Nanobody Designs Against a CHC2 Zinc Finger Protein

The target is a CHC2 zinc finger domain-containing protein from Brevibacillus laterosporus.

Target sequence: MRDQLSVEDVKMNVDILDVIQEYVILRKSGRNYVGLCPFHSEKTGSFNVNQQEQFFKCFGCGEGGVVFTFLMKITSEPFAVVLKMLRERQENGIKRVTEGSIKKSTKKLPDKELHQISTSLA

Starting nanobody, numbered sequentially along the chain: QVQLQESGGGLVQAGGSLRLSCVASGRTLGGDMMVWFRQAPGKERKFVAAIDDDATNYAESVKGRFTISRDNAKNTVHLQMNSLKPEDTAVYYCHSFRWSTRPDYWGKGTQVTVSS

The two are predicted to dock like this:
Amino acid sequence: MRDQLSVEDVKMNVDILDVIQEYVILRKSGRNYVGLCPFHSEKTGSFNVNQQEQFFKCFGCGEGGVVFTFLMKITSEPFAVVLKMLRERQENGIKRVTEGSIKKSTKKLPDKELHQISTSLA
Amino acid sequence: QVQLQESGGGLVQAGGSLRLSCVASGRTLGGDMMVWFRQAPGKERKFVAAIDDDATNYAESVKGRFTISRDNAKNTVHLQMNSLKPEDTAVYYCHSFRWSTRPDYWGKGTQVTVSS
């Protein structure tokens, strides 16, 4: 039960676009964001991120899924590790905001949070 | 239930042109991302072109030669193929992609053969 609730908390509070932008240069194209797929070596911008659906799809290599799918693939880590990484991203974002000064009801991902996630994945 | 039917394939000489059509039945295409794939003999199915609303995207190997378009009034997607090369020889598949994990739909394919 606790692990299942943690997964849903992460899914609801993590924006796949913000996570993927740490790895892929994306540009808006219609209702999607498009870039070069990090999973195969074509020059085609066939890697798509739909922010509304919180889903990615590459038509070049067929990879697709949710934020956990992406992180498991790009880091080569199992689901449990990826879940922990994303949980720590949320907690570090909350801690930074409250440590700054004024307490705010925000789980938003500031620029510093994105840099921290990038560092912890290395 | 969505059914996709491709047409417009055939035999053409290198440098020639063909226009593929994909007609959908069962529901309108307006909410889907429409994709053309191709599969050469003994090869994996490869991305060719996609259209989502007005946004288009092409494989590098066809950029500048192929144009994907959509006619919502006829519930049809087209692939205009110009300056065809023998390397373009393949079965071309129309694909209706739905965002999320829900099942996609595929056409049965149409053969394109480009002779040198």

All structures and changes in binding described here are computed, and none has been checked by experiment.

1. Problem: The starting nanobody is the parent. Its Phe97 in CDR3 rests on target Lys57 and Phe59, while its Thr101 has no steady contact. What follows from changing phenylalanine 97 to isoleucine and threonine 101 to valine? Solution: The design is predicted to bind far worse. It has no reliable pose, and the two replacements cannot be judged separately.

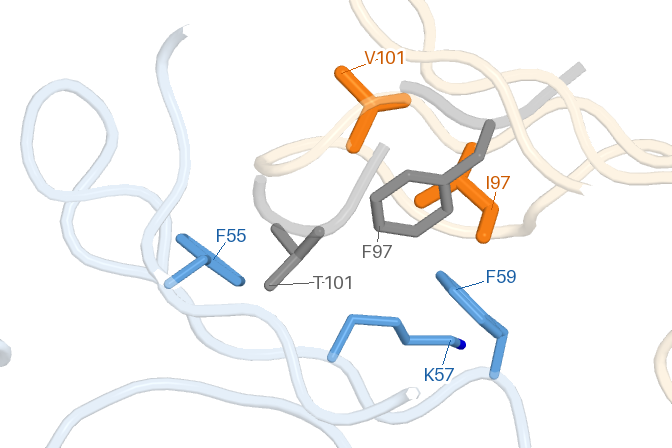
Phenylalanine 97 to isoleucine and threonine 101 to valine, with target Phe55, Lys57 and Phe59; old side chains are gray, new ones orange and target residues blue. Dashes in these pictures mark polar contacts in a single prediction; the text counts only contacts that most of the models share.

2. Problem: In CDR1, binder Gly31 makes a backbone hydrogen bond to target Arg31, and binder Met33 touches target Phe59. How do glycine 31 to isoleucine and methionine 33 to lysine fare? Solution: Binding is far less likely, by the model. No convincing complex emerges. A charge beside Phe59 may be costly, though either replacement could be responsible.

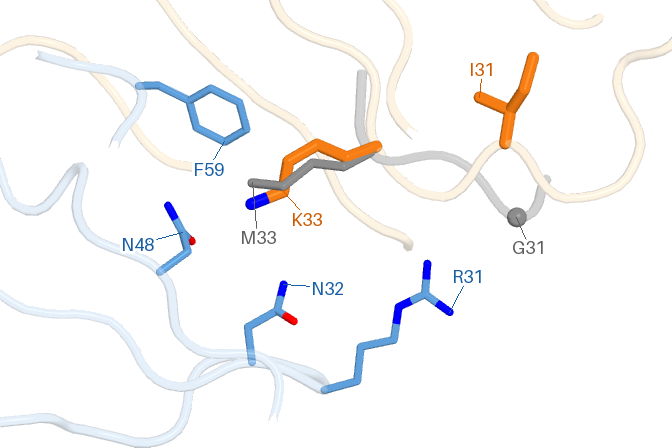
Glycine 31 to isoleucine and methionine 33 to lysine, with target Arg31 and Phe59.

3. Problem: What does phenylalanine 97 to leucine do alone, where the binder meets target Lys57 and Phe59? Solution: Predicted binding is much worse, and the pose becomes uncertain. Hydrophobicity alone seems insufficient here; perhaps the branched side chain fits poorly.

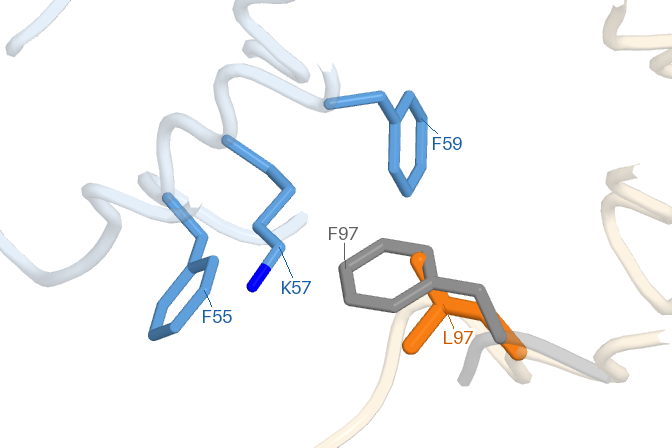
Phenylalanine 97 to leucine, with target Lys57 and Phe59.

4. Problem: And phenylalanine 97 to glutamine, against the same two target residues? Solution: This design is predicted to bind about as well as the parent, which stays. Gln97 keeps both contacts. Binder Asp52 gains a hydrogen bond to target Arg31's backbone and binder Asp53 touches that arginine, while binder Trp99 loses target Phe56. Glutamine's flat amide may partly stand in for the ring, as leucine cannot.

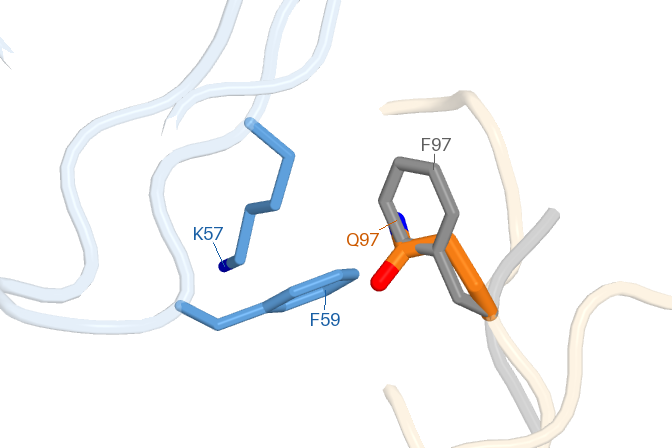
Phenylalanine 97 to glutamine, with target Lys57 and Phe59.

5. Problem: Binder Trp99 in CDR3 lies against target Asn32, Asn48, Asn50, Glu53, Phe55, Phe56 and Lys57. What if tryptophan 99 to glutamine accompanies phenylalanine 97 to tyrosine, beside target Lys57 and Phe59? Solution: The pair is predicted to bind far worse and cannot be placed reliably. Losing the broad indole ring is a plausible cause, but tyrosine's effect is not isolated.

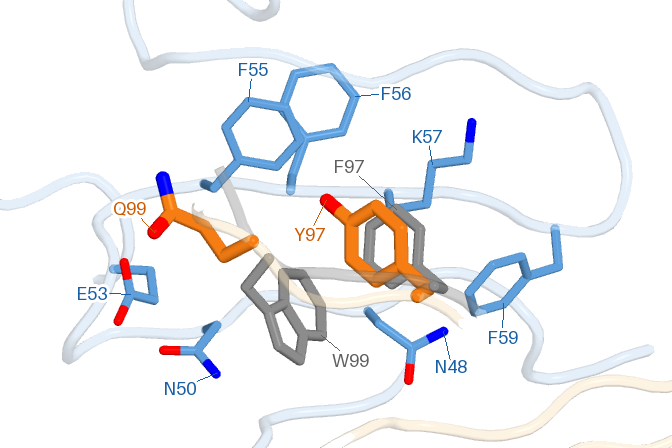
Tryptophan 99 to glutamine and phenylalanine 97 to tyrosine, with target Phe55, Lys57 and Phe59.

6. Problem: How does that target patch, from Asn32 to Lys57, respond to tryptophan 99 to phenylalanine? Solution: Predicted binding hardly changes, and the parent stays. Phe99 keeps tryptophan's partners except target Phe56, and binder Gly31 loses its hydrogen bond to target Arg31. A smaller aromatic ring apparently covers enough of the patch.

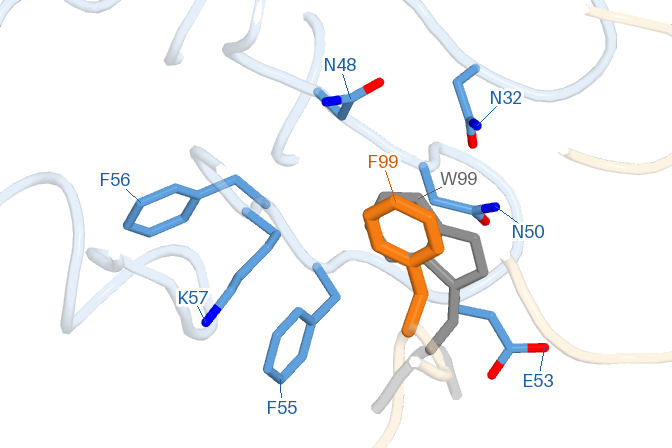
Tryptophan 99 to phenylalanine, with target Asn32, Phe55, Phe56 and Lys57.

7. Problem: Binder Gly31 reaches target Arg31 through its backbone. What comes of glycine 31 to tyrosine? Solution: The design is about as likely to bind, by the model, and is not adopted. Tyr31 only grazes the arginine, suggesting that the hydrogen bond is dispensable.

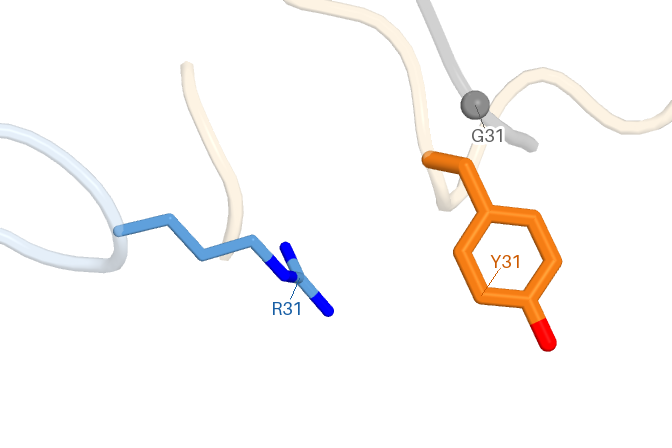
Glycine 31 to tyrosine, with target Arg31.

8. Problem: What about glycine 31 to phenylalanine, at the same contact with target Arg31? Solution: Again the prediction matches the parent, which is retained. This ring also just brushes the arginine, so the position seems to accommodate bulk without rewarding it.

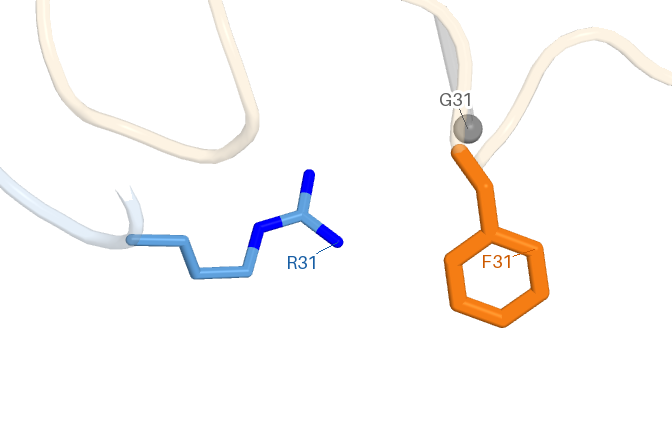
Glycine 31 to phenylalanine, with target Arg31.

9. Problem: In CDR2, binder Asp52 packs against target Arg31, forms a salt bridge with it and hydrogen-bonds to target Asn32. Binder Ala55 skims target Ser29 and Gly30. What do aspartate 52 to asparagine and alanine 55 to glycine do? Solution: They make binding far less likely, by the model, leaving no dependable pose. Neutral asparagine cannot form the salt bridge, although glycine might also loosen the loop.

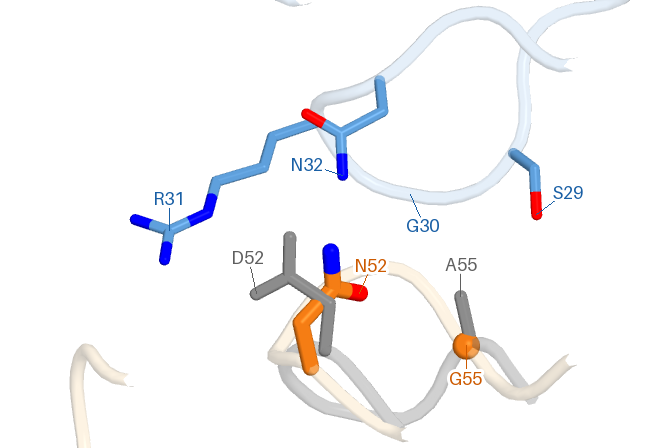
Aspartate 52 to asparagine and alanine 55 to glycine, with target Gly30, Arg31 and Asn32.

10. Problem: Binder Asp52 holds target Arg31 and Asn32, and binder Trp99 covers the patch around target Phe55. How do aspartate 52 to tryptophan and tryptophan 99 to threonine fare? Solution: The design is predicted to bind much worse. Its placement is unresolved, and losing either the charge or the ring could explain that.

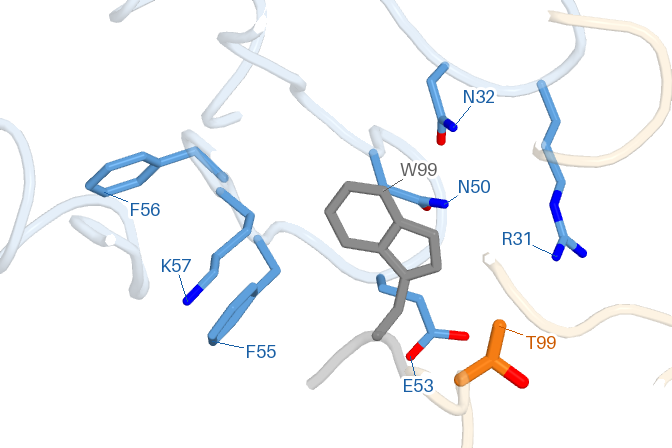
Tryptophan 99 to threonine, with target Asn32, Phe55 and Lys57.

11. Problem: What does tryptophan 99 to proline do at the patch around target Phe55? Solution: Predicted binding is far worse, with no settled pose. Proline probably covers too little surface and may also distort CDR3.

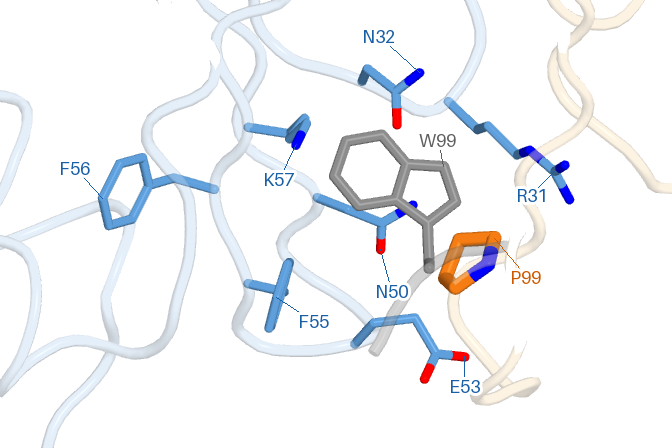
Tryptophan 99 to proline, with target Asn32, Phe55 and Lys57.

12. Problem: Binder Trp99's partners include target Asn32, Asn48 and Asn50. How does tryptophan 99 to asparagine suit them? Solution: This design is far less likely to bind, by the model, and finds no clear position. Despite its polar residues, the patch seems to need a broad aromatic face, since only phenylalanine has substituted adequately.

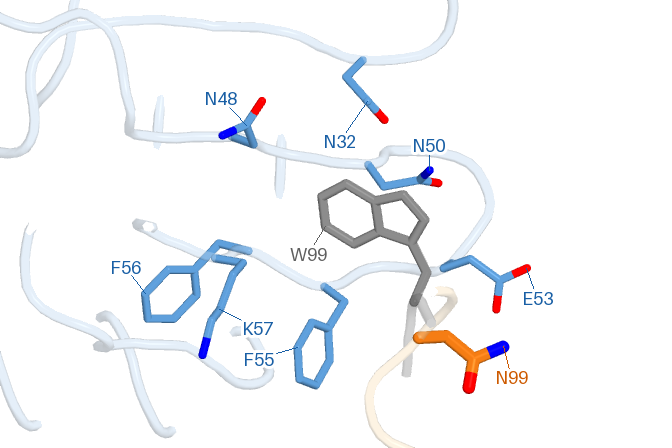
Tryptophan 99 to asparagine, with target Asn32, Asn48 and Asn50.

13. Problem: Binder Asp104 in CDR3 has no steady target contact. What follows from aspartate 104 to glutamate? Solution: The design is predicted to bind better and becomes the parent. Glu104 forms a salt bridge with target Lys57, probably because the extra methylene brings its charge within reach. Binder Phe97 and Arg102 now touch target Phe55, and Arg102 hydrogen-bonds to target Glu53's backbone.

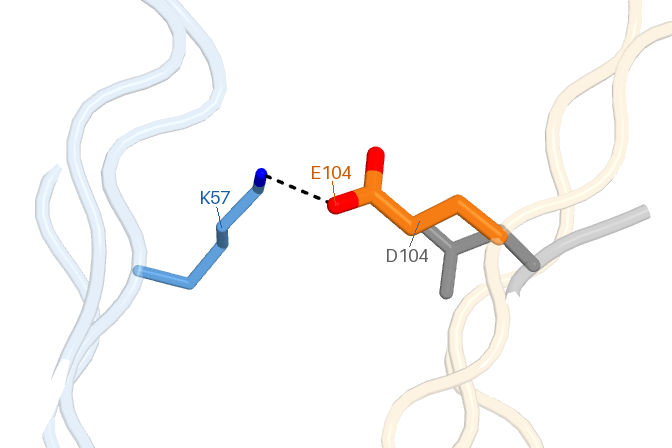
Aspartate 104 to glutamate, with target Lys57.

14. Problem: In this parent, Met33 touches target Asn48 and Phe59, and Gly31 still hydrogen-bonds to target Arg31. What do glycine 31 to glutamate and methionine 33 to asparagine bring? Solution: Binding is predicted to be far worse, and no trustworthy pose remains. Since position 31 tolerates rings, suspicion falls on losing methionine's nonpolar contact, but neither replacement is tested alone.

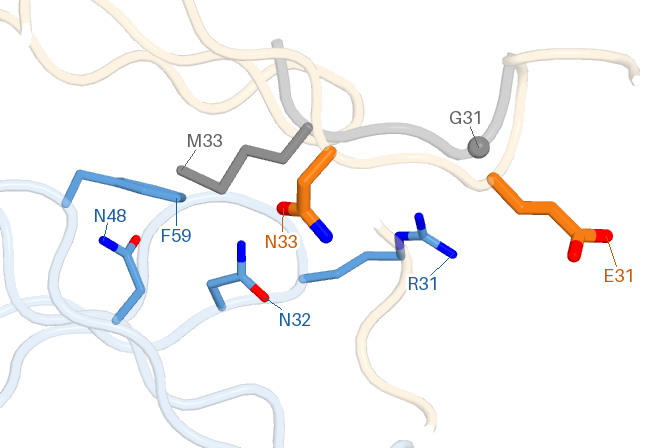
Glycine 31 to glutamate and methionine 33 to asparagine, with target Arg31, Asn48 and Phe59.

15. Problem: The parent's Asp53 in CDR2 forms a salt bridge with target Arg31. What happens with aspartate 53 to glycine? Solution: Binding is more likely, by the model, and this becomes the parent, retaining Glu104. Gly53 has no steady contact, while binder Phe47 gains one with target Thr44. The contacts do not clearly explain the gain; glycine may relax the loop while binder Asp52 still holds the arginine.

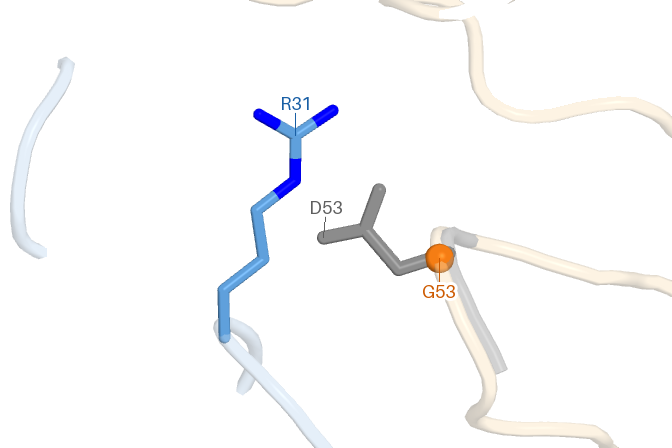
Aspartate 53 to glycine, with target Arg31.

16. Problem: Binder Asp52 still engages target Arg31 and Asn32, and binder Ala55 lightly touches target Ser29 and Gly30. What about aspartate 52 to leucine with alanine 55 to isoleucine? Solution: The pair is predicted to bind far worse, without a credible pose. Leucine offers neither the charge nor the side-chain hydrogen bond, though isoleucine could also crowd the target.

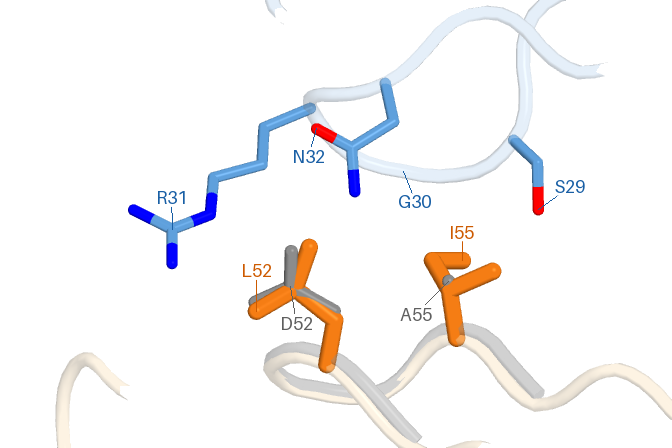
Aspartate 52 to leucine and alanine 55 to isoleucine, with target Gly30, Arg31 and Asn32.

17. Problem: Binder Arg102 in CDR3 lies on target Phe55 and hydrogen-bonds to target Glu53's backbone. What does arginine 102 to proline do? Solution: The design is predicted to bind worse, so the parent stays. Pro102 makes no lasting contact. Binder His95 loses target Phe59 and binder Phe97 loses target Phe55, although binder Trp99 gains a hydrogen bond to target Asn32. Proline probably both removes arginine's reach and shifts the loop.

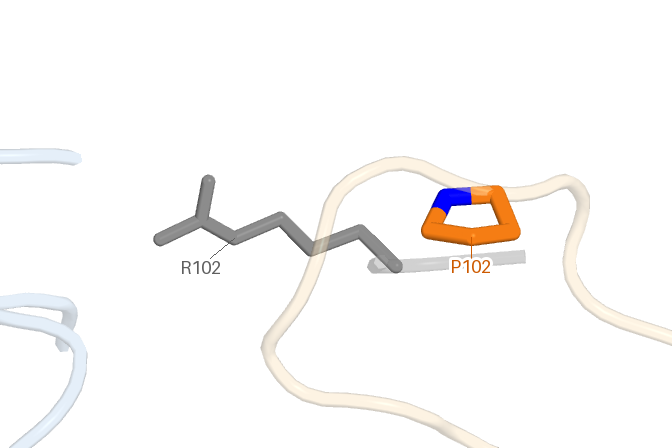
Arginine 102 to proline in the binder.

18. Problem: In CDR3, binder His95 touches target Phe59, while binder Pro103 has no steady contact. How do histidine 95 to methionine and proline 103 to glutamate fare? Solution: The design is predicted to bind better, and both replacements are kept. Met95 also touches Phe59, and Glu103 has no steady partner. Methionine may fit the ring more snugly, or removing proline may ease the loop; neither can take sole credit.

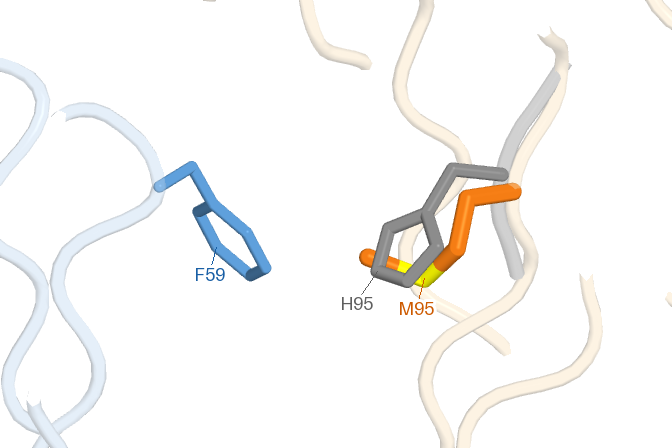
Histidine 95 to methionine, with target Phe59.

Design 18 is the best overall, combining Gly53, Met95, Glu103 and Glu104. It has a confidently modelled interface and is predicted to bind far better than the starting nanobody.

Final sequence: QVQLQESGGGLVQAGGSLRLSCVASGRTLGGDMMVWFRQAPGKERKFVAAIDGDATNYAESVKGRFTISRDNAKNTVHLQMNSLKPEDTAVYYCMSFRWSTREEYWGKGTQVTVSS

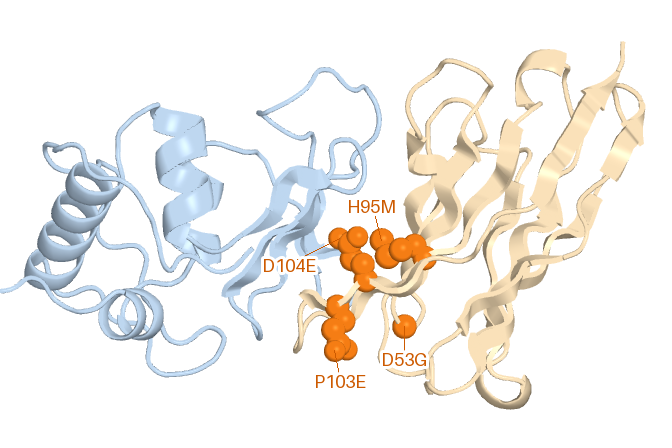
The final complex, with the target pale blue, the binder pale orange and side chains that differ from the start as orange spheres.

The predictions favor a largely nonpolar cradle for target Phe59, built from binder Met33, Val35, Phe37, Phe47, Met95 and Phe97. Position 97 accepts phenylalanine or glutamine, but not leucine. Position 99 needs an aromatic ring, tryptophan or phenylalanine, over the patch around target Asn48, Phe55 and Lys57.

Around this core, they favor glutamate at binder 104 to reach target Lys57, arginine at 102 against target Phe55, and glycine at 53. Binder Asp52 is worth keeping for target Arg31 and Asn32, and Met33 for Phe59, although both were changed only alongside other replacements. Binder Phe47, Asn57 and Glu60 also meet the target's Lys43 to Ser46 loop, but were never varied. The predictions argue against small or nonaromatic residues at binder 99 and proline at 102, and show no gain from rings at 31.